The site on this target, a YbjN domain-containing protein, posed a problem of mixed chemistry. Its strands displayed a patch of leucine, valine and phenylalanine, bordered by acidic, basic and amide side chains. Covering nonpolar surface is generally favorable, but stripping water from the polar groups beside it carries a cost unless they find new partners.

The target sequence was: MERSKQIMDALEALLREQGFDVQPDGRLDEHPGVNMLIPLQEDGTELVFAELHFITGPQGFDVIQLYTTLVGELQPQAAAETAKAIAVWNQDLLLGAFALRDDRQLYHRYCLTVPRSLAPGQAAALALDAFSFILGQIAEYHGDALLLASGTTFEALCAMD

The starting design, a helical minibinder of 63 residues, was: SPYNFSEAAQAFLVQLARGFLPRFAESNGMSAERAERILAAIAADPTGHWEDIMELKRELARQ

Folding the sequences together gives this model.
Amino acid sequence: MERSKQIMDALEALLREQGFDVQPDGRLDEHPGVNMLIPLQEDGTELVFAELHFITGPQGFDVIQLYTTLVGELQPQAAAETAKAIAVWNQDLLLGAFALRDDRQLYHRYCLTVPRSLAPGQAAALALDAFSFILGQIAEYHGDALLLASGTTFEALCAMD
Amino acid sequence: SPYNFSEAAQAFLVQLARGFLPRFAESNGMSAERAERILAAIAADPTGHWEDIMELKRELARQ
């Protein structure tokens, strides 16, 4: 079995053990991955969509991309204000960065390099730890991201503090 | 459908599709009319189109 599949199968198992609802994904795909629709609130609101995929890296590295969509569609007038906000928020992040795709989708992206010397289970555990930390970062900003997406300006958002 | 998405999850899936489908259509030479029909089908049954949404998103990412 290829190392990429061993790692991602182990990661899927760890995620399910932690209680994540892993959805059917790229198992029919040549690039193994794990997809999750994750509520950040107990009432099932404030959803994010996480896509964790193995990417073949250059010599000596495997890469696991942790790609989390916070807002699937920004209103057109919200793109500039959201861009201002994430430029400030990114200065305080330890892992990864928020970004906009096509001025329409707000996401967080982190690419974890995994040395080939790690056993697949160790690589999966490392990815789980990184992902858990990233979800904590995202949860800190997600409410503000939803307000920006609905039309609140960054100036107004800052004044609410 | 084998999935039981909540109302909130279904709304999120529609939002996700709205966010990337126009770029997918432009990148693949798909007419705006065809893109609208695909989005309408997704909006009518987001749960039933879950795998279609994921396939389109993966296809776009390869570009």

All structures and outcomes here were computed, and none was measured in an experiment. Each step edited the current lead, meaning the best design up to that point, and was compared with it.

The first step put leucine in place of Phe12, in the binder's first helix, and predicted affinity fell sharply. The phenylalanine had rested against target Leu37, Leu47, Val48 and Phe49, the heart of the nonpolar patch. The variant could not be placed on the target with confidence. Leucine is also hydrophobic, so the likely shortfall was in size and shape: it offers less surface than a broad ring.

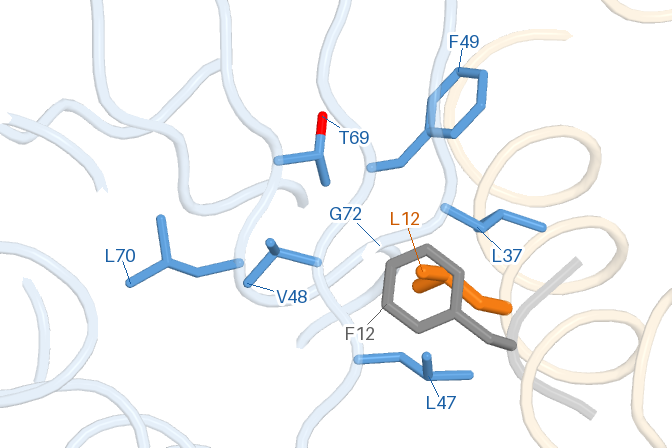
Leucine in place of Phe12, with the old side chain in gray, the new one in orange and target residues, including Leu37, Leu47, Val48 and Phe49, in blue. The close-ups each come from a single predicted structure, whose polar contacts are dashed; the description keeps to bonds found in a majority of the models.

Glutamine in place of Met54, in the third helix, left predicted binding about level, and the edit was not kept. Methionine had leaned on target Phe49, whereas glutamine only grazed it, along with target Gln23, Pro24 and Asn35. Meanwhile binder Lys57 reached target Phe49 and binder Arg58 met target Arg27, which may have made up the difference.

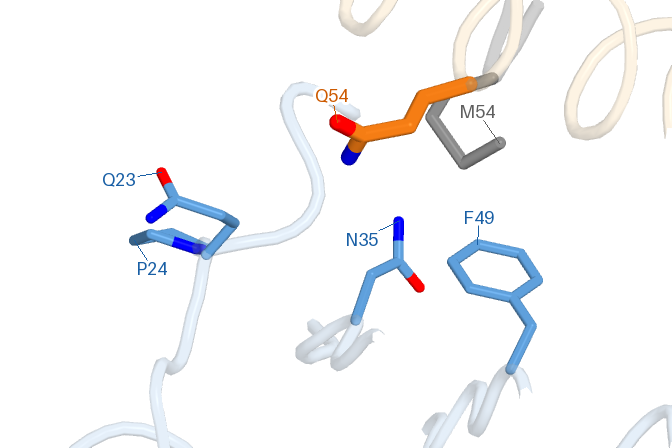
Glutamine in place of Met54, with target Gln23, Pro24, Asn35 and Phe49.

Leucine in place of Arg18, in the first helix, made a poorer predicted binder. The arginine had lain against target Glu73 while its backbone formed a hydrogen bond to target Arg104. No reliable pose emerged for the variant. Because leucine has the same backbone groups, the loss more plausibly came from removing a long, positive side chain beside an acidic one.

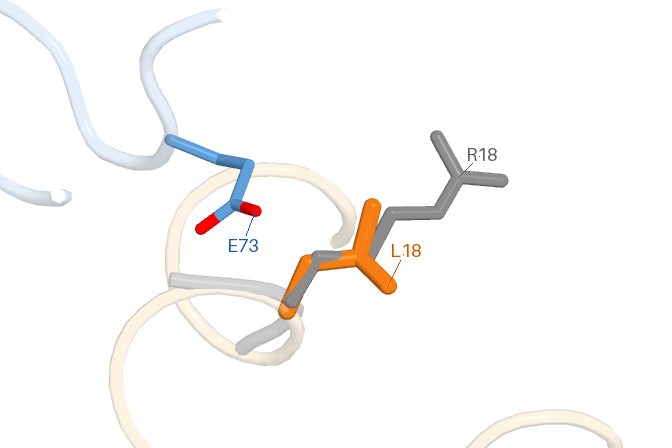
Leucine in place of Arg18, with target Glu73.

With glycine in place of Lys57, in the third helix, the predicted loss was large. Lysine had pressed against target Glu51 and formed a salt bridge with it, a close pairing of opposite charges. The variant's position on the target was uncertain. Glycine can supply neither reach nor charge, and it also tends to loosen helices, so several effects may have combined.

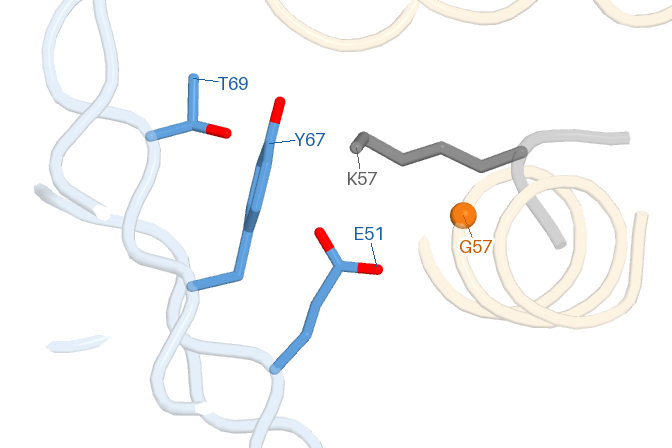
Glycine in place of Lys57, with target Glu51, Tyr67 and Thr69.

The next step put glycine in place of Met54, and predicted affinity dropped steeply. The side chain that had covered target Phe49 was gone, and no dependable complex was obtained. Since glutamine had been tolerated here, the position seemed to need some bulk, or support for the helix, more than it needed methionine itself.

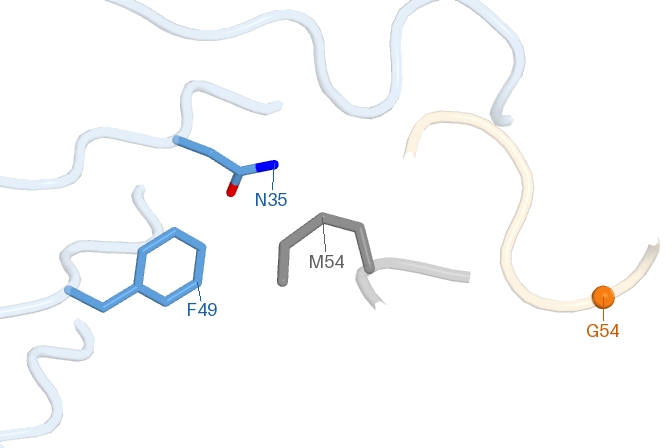
Glycine in place of Met54, with the variant laid onto the earlier design's pose beside target Asn35 and Phe49.

Tyrosine in place of Trp50, also in the third helix, brought a large predicted gain and became part of the current lead. Both rings sat against target Gln23 and Phe49, and elsewhere binder Arg23 lost its packing against target Asp102. These contacts did not explain the gain. A smaller ring with a hydroxyl may simply have suited this boundary between polar and nonpolar surface.

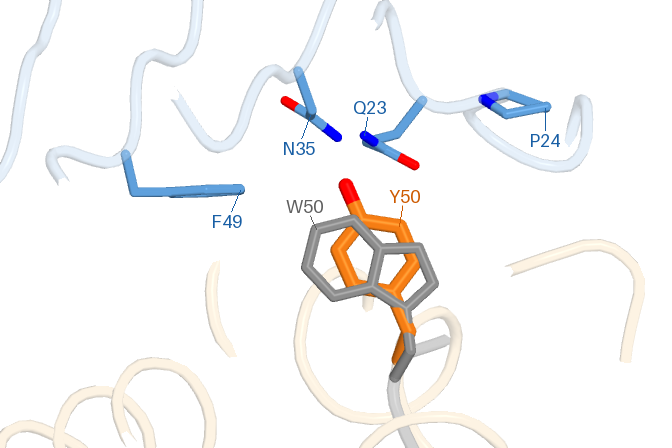
Tyrosine in place of Trp50, with target Gln23, Pro24, Asn35 and Phe49.

On that new background, tryptophan in place of Phe12 lowered predicted affinity. It kept phenylalanine's partners in the nonpolar patch, added target Thr69 and made a hydrogen bond to the backbone of target Leu47. However, binder Leu13 came away from target Leu37, and binder Leu16 from target Thr69. The larger ring apparently made its contacts at its neighbors' expense, so phenylalanine looked like the best fit between leucine and tryptophan.

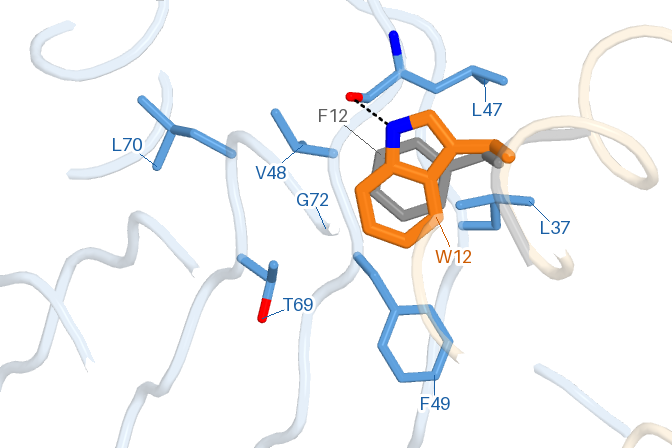
Tryptophan in place of Phe12, with target Leu37, Leu47, Val48, Phe49 and Thr69.

Arginine in place of Tyr3, in the binder's opening loop, made no appreciable difference to predicted binding and was not carried forward. Tyrosine had touched target Gln23 and Pro24 and made a hydrogen bond to the latter's backbone. Arginine merely brushed target Gln23, while binder Arg58 gained contact with target Arg27. The loop's contacts may therefore have been worth little, or been easily offset.

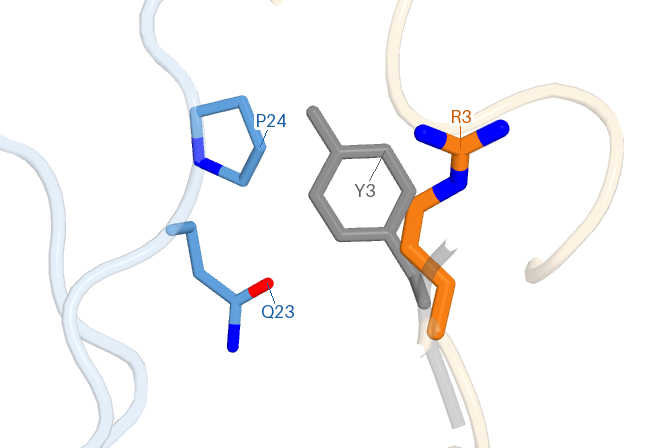
Arginine in place of Tyr3, with target Gln23 and Pro24.

Leucine in place of Ala9, in the first helix, gave a much poorer predicted binder. Alanine had made only glancing contact with target Leu37 and Leu47, and the variant had no trustworthy pose. A light contact need not mean there is a cavity to fill; here the small residue probably let the helix approach the strands closely.

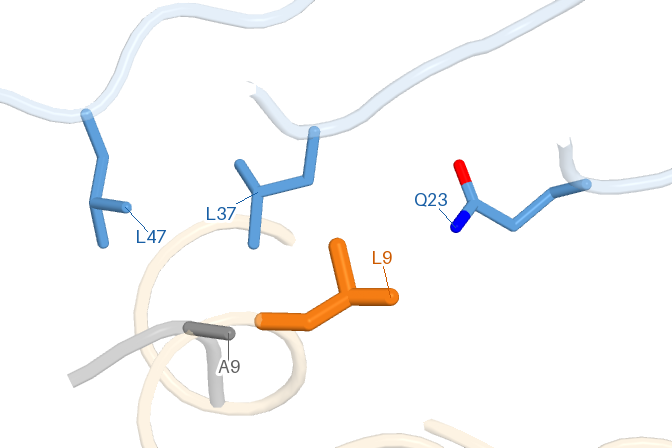
Leucine in place of Ala9, with target Gln23, Leu37 and Leu47.

When tyrosine was put in place of Lys57, predicted affinity fell a long way. The lysine's salt bridge to target Glu51 was no longer possible, and the binder's placement became doubtful. With both a tiny and a bulky neutral residue faring badly, a positive charge on a flexible chain seemed to be what mattered.

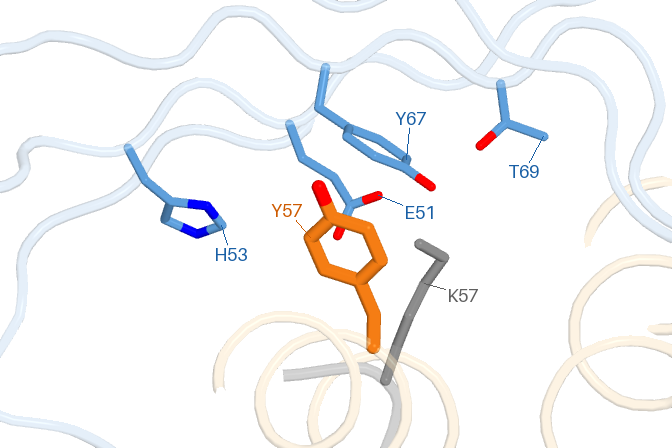
Tyrosine in place of Lys57, with the variant laid onto the earlier design's pose beside target Glu51, His53, Tyr67 and Thr69.

Proline in place of Ala8 produced a predicted gain and joined Tyr50 in the current lead. Old and new residues alike only skimmed target Gly44 and Leu47, so the contacts offered no explanation. Proline usually disrupts the middle of a helix but is often accepted near its beginning, as here in the first helix, where its rigidity may have steadied the backbone.

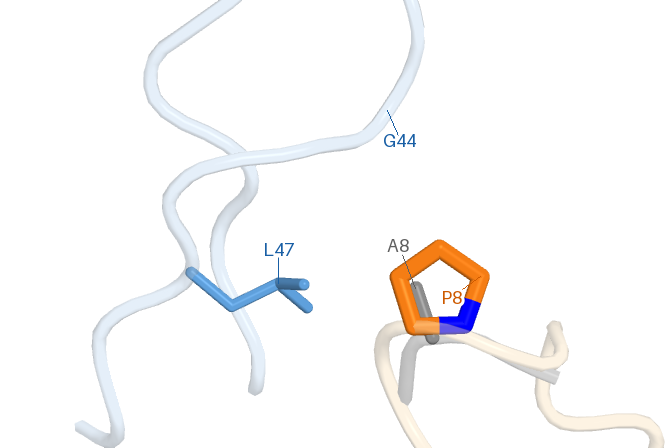
Proline in place of Ala8, with target Gly44 and Leu47.

The following step combined methionine in place of Gly19, in the first helix, with arginine in place of Met54, for a large predicted loss. The binder shifted on the target. Glycine's backbone hydrogen bond to target Arg104 gave way to methionine contacts with target Gln105 and Gly72. The arginine left target Phe49 for a salt bridge with target Asp21, plus packing and a backbone hydrogen bond with target Gln23. Binder Arg18 lost its hold on target Glu73 and Arg104, and binder Leu16 its hydrogen bond to target Gln105. The new contacts apparently did not repay the displacement, though neither edit could be blamed alone.

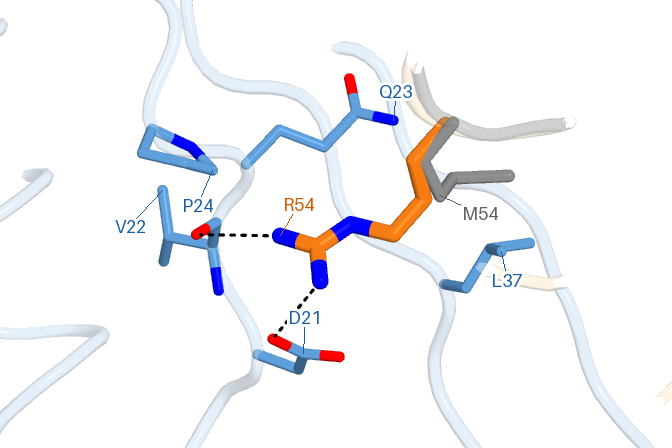
Arginine in place of Met54, with the old binder laid onto the new pose beside target Asp21, Val22, Gln23, Pro24 and Leu37.

Serine in place of Ala9, together with serine in place of Phe20, also cut predicted affinity severely. Both original residues, in the first helix, had made faint contacts, alanine with target Leu37 and Leu47 and phenylalanine with target Gln105. The variant yielded no convincing pose. A hydroxyl beside nonpolar surface, the missing ring or a weaker helix could each have contributed.

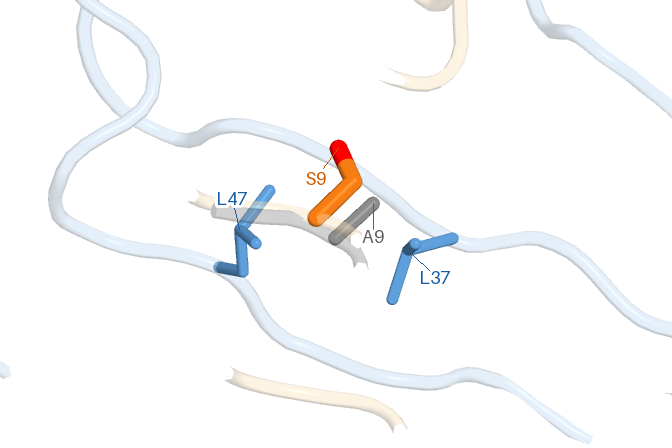
Serine in place of Ala9, with target Leu37 and Leu47.

Arginine in place of Ala9, on its own, led to a large predicted loss. It made fuller contact than alanine with target Leu37 and Leu47 and formed a salt bridge with target Asp21. Binder Arg58 also reached target Asp25, although binder Phe12 lost touch with target Thr69. As with leucine, crowding was a plausible cause, perhaps worsened by bringing a charge close to the nonpolar patch.

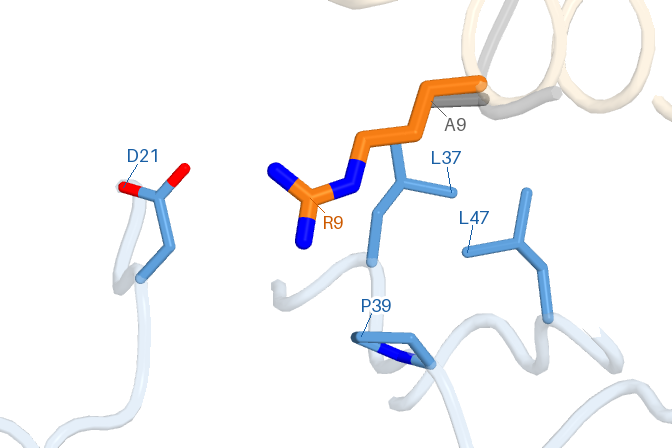
Arginine in place of Ala9, with target Asp21, Leu37, Pro39 and Leu47.

Glutamate in place of Leu16, in the first helix, made a far poorer predicted binder. Leucine had nestled against target Phe49 and Thr69, with its backbone hydrogen-bonded to target Gln105. Glutamate lost these contacts and sat close to target Glu51, against which binder Lys57 no longer packed. The edit probably paid twice, giving up hydrophobic burial and bringing negative charges together.

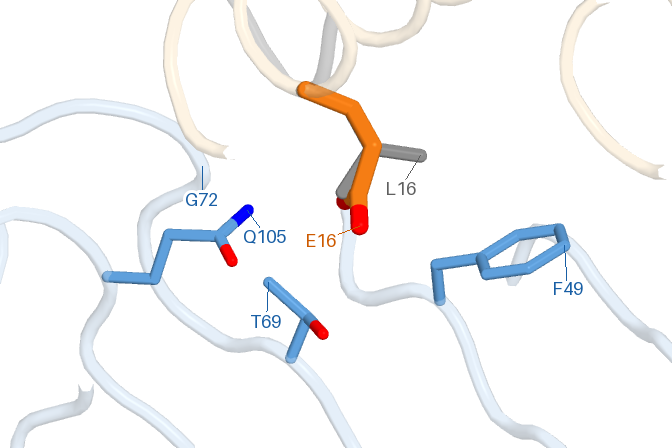
Glutamate in place of Leu16, with target Phe49, Thr69, Gly72 and Gln105.

With tyrosine in place of Phe20 and threonine in place of Pro22, predicted affinity rose, and both edits entered the current lead. Marginal contacts late in the first helix became firmer, tyrosine with target Gln105 and threonine with target Arg104. Binder Pro8 settled on target Gly44, binder Phe12 traded target Thr69 for Leu70, and binder Arg23 gained a hydrogen bond to target Gln105 as binder Leu16 lost its own. Binder Gln15 also left target Glu73. More polar side chains may have suited this polar rim, and removing proline may have relaxed the helix, but the edits were not tested separately.

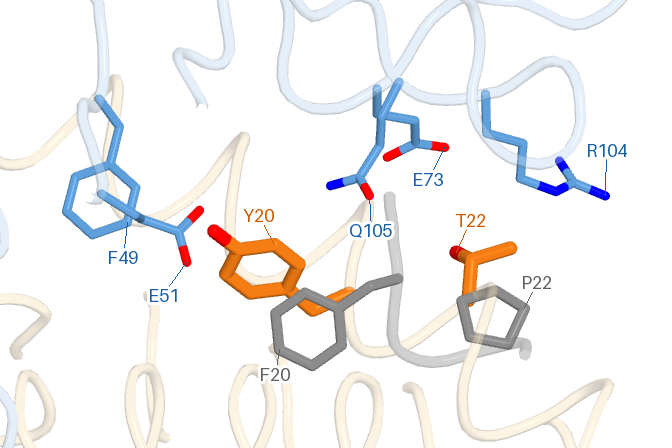
Tyrosine in place of Phe20 and threonine in place of Pro22, with target Phe49, Glu51, Glu73, Arg104 and Gln105.

Leucine in place of Phe12, paired with methionine in place of Lys57, sent predicted affinity far down. In the current lead, the phenylalanine spanned the nonpolar patch, while the lysine formed salt bridges with target Asp25 and Glu51 and a hydrogen bond to target Asn35. The variant could not be positioned reliably. Leucine had already been costly alone, so the separate price of losing the charge remained unknown.

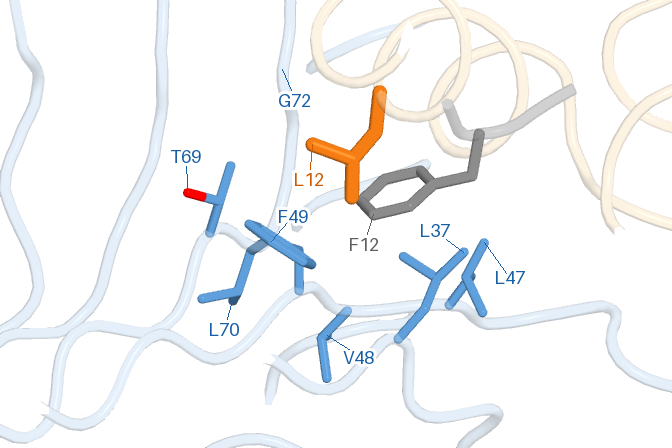
Leucine in place of Phe12, with target Leu37, Leu47, Val48, Phe49 and Leu70.

Arginine in place of Tyr3 with phenylalanine in place of Arg23 resulted in a large predicted loss. The new arginine kept contact with target Gln23 and added a hydrogen bond to it. Binder Arg23, in the first helix, had formed a salt bridge with target Asp102 and a hydrogen bond to target Gln105, despite lying against the like-charged target Arg101. Phenylalanine merely rested on target Asp102, and new contacts of binder Gln15 with target Glu73 and binder Leu60 with target Arg101 did not compensate. Because the loop edit had been neutral in an earlier lead, the loss of Arg23 was the likelier cause, though it was never tested alone.

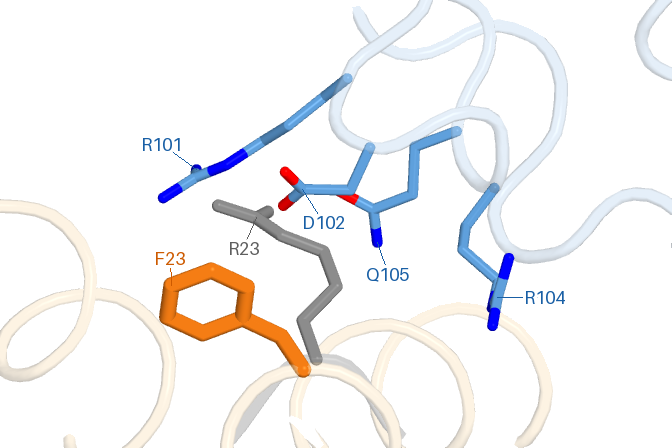
Phenylalanine in place of Arg23, with target Arg101, Asp102, Arg104 and Gln105.

The best design of the series carried Pro8, Tyr20, Thr22 and Tyr50. It was a much better predicted binder than the start, and its interface was modelled with confidence.

Its sequence was: SPYNFSEPAQAFLVQLARGYLTRFAESNGMSAERAERILAAIAADPTGHYEDIMELKRELARQ

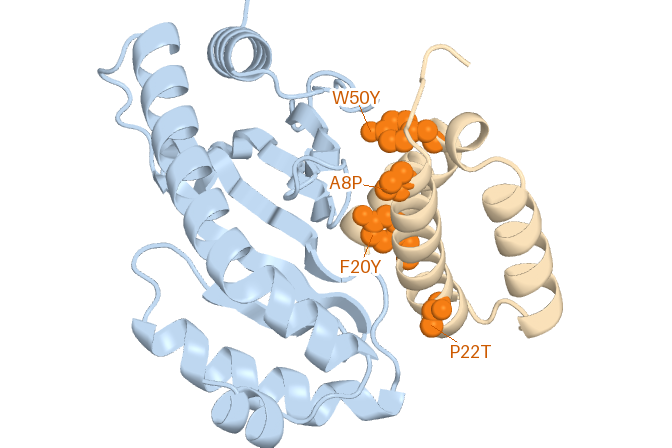
The whole final complex, with the target in pale blue, the binder in pale orange and the side chains that differ from the start as orange spheres.

Taken together, the predictions favored a closely fitted hydrophobic center on the binder's first helix: phenylalanine at position 12 over target Leu37, Leu47, Val48 and Phe49, leucine at 16 against target Phe49 and Thr69, and a small alanine at 9. On the third helix they favored tyrosine at 50 beside target Gln23 and a medium-length, uncharged side chain at 54. Around the rim they favored complementary charges, with binder Lys57 facing target Glu51 and Asp25, binder Arg18 beside target Glu73 and, less certainly, binder Arg23 facing target Asp102. Binder Pro8 and the pair of Tyr20 and Thr22 were also preferred, while position 3 tolerated a change. The things to avoid in the binder, by these predictions, were a smaller or larger residue at 12, bulk at 9, an acid at 16, glycine at 54 or 57, and neutral replacements for the basic residues that met the target's acids.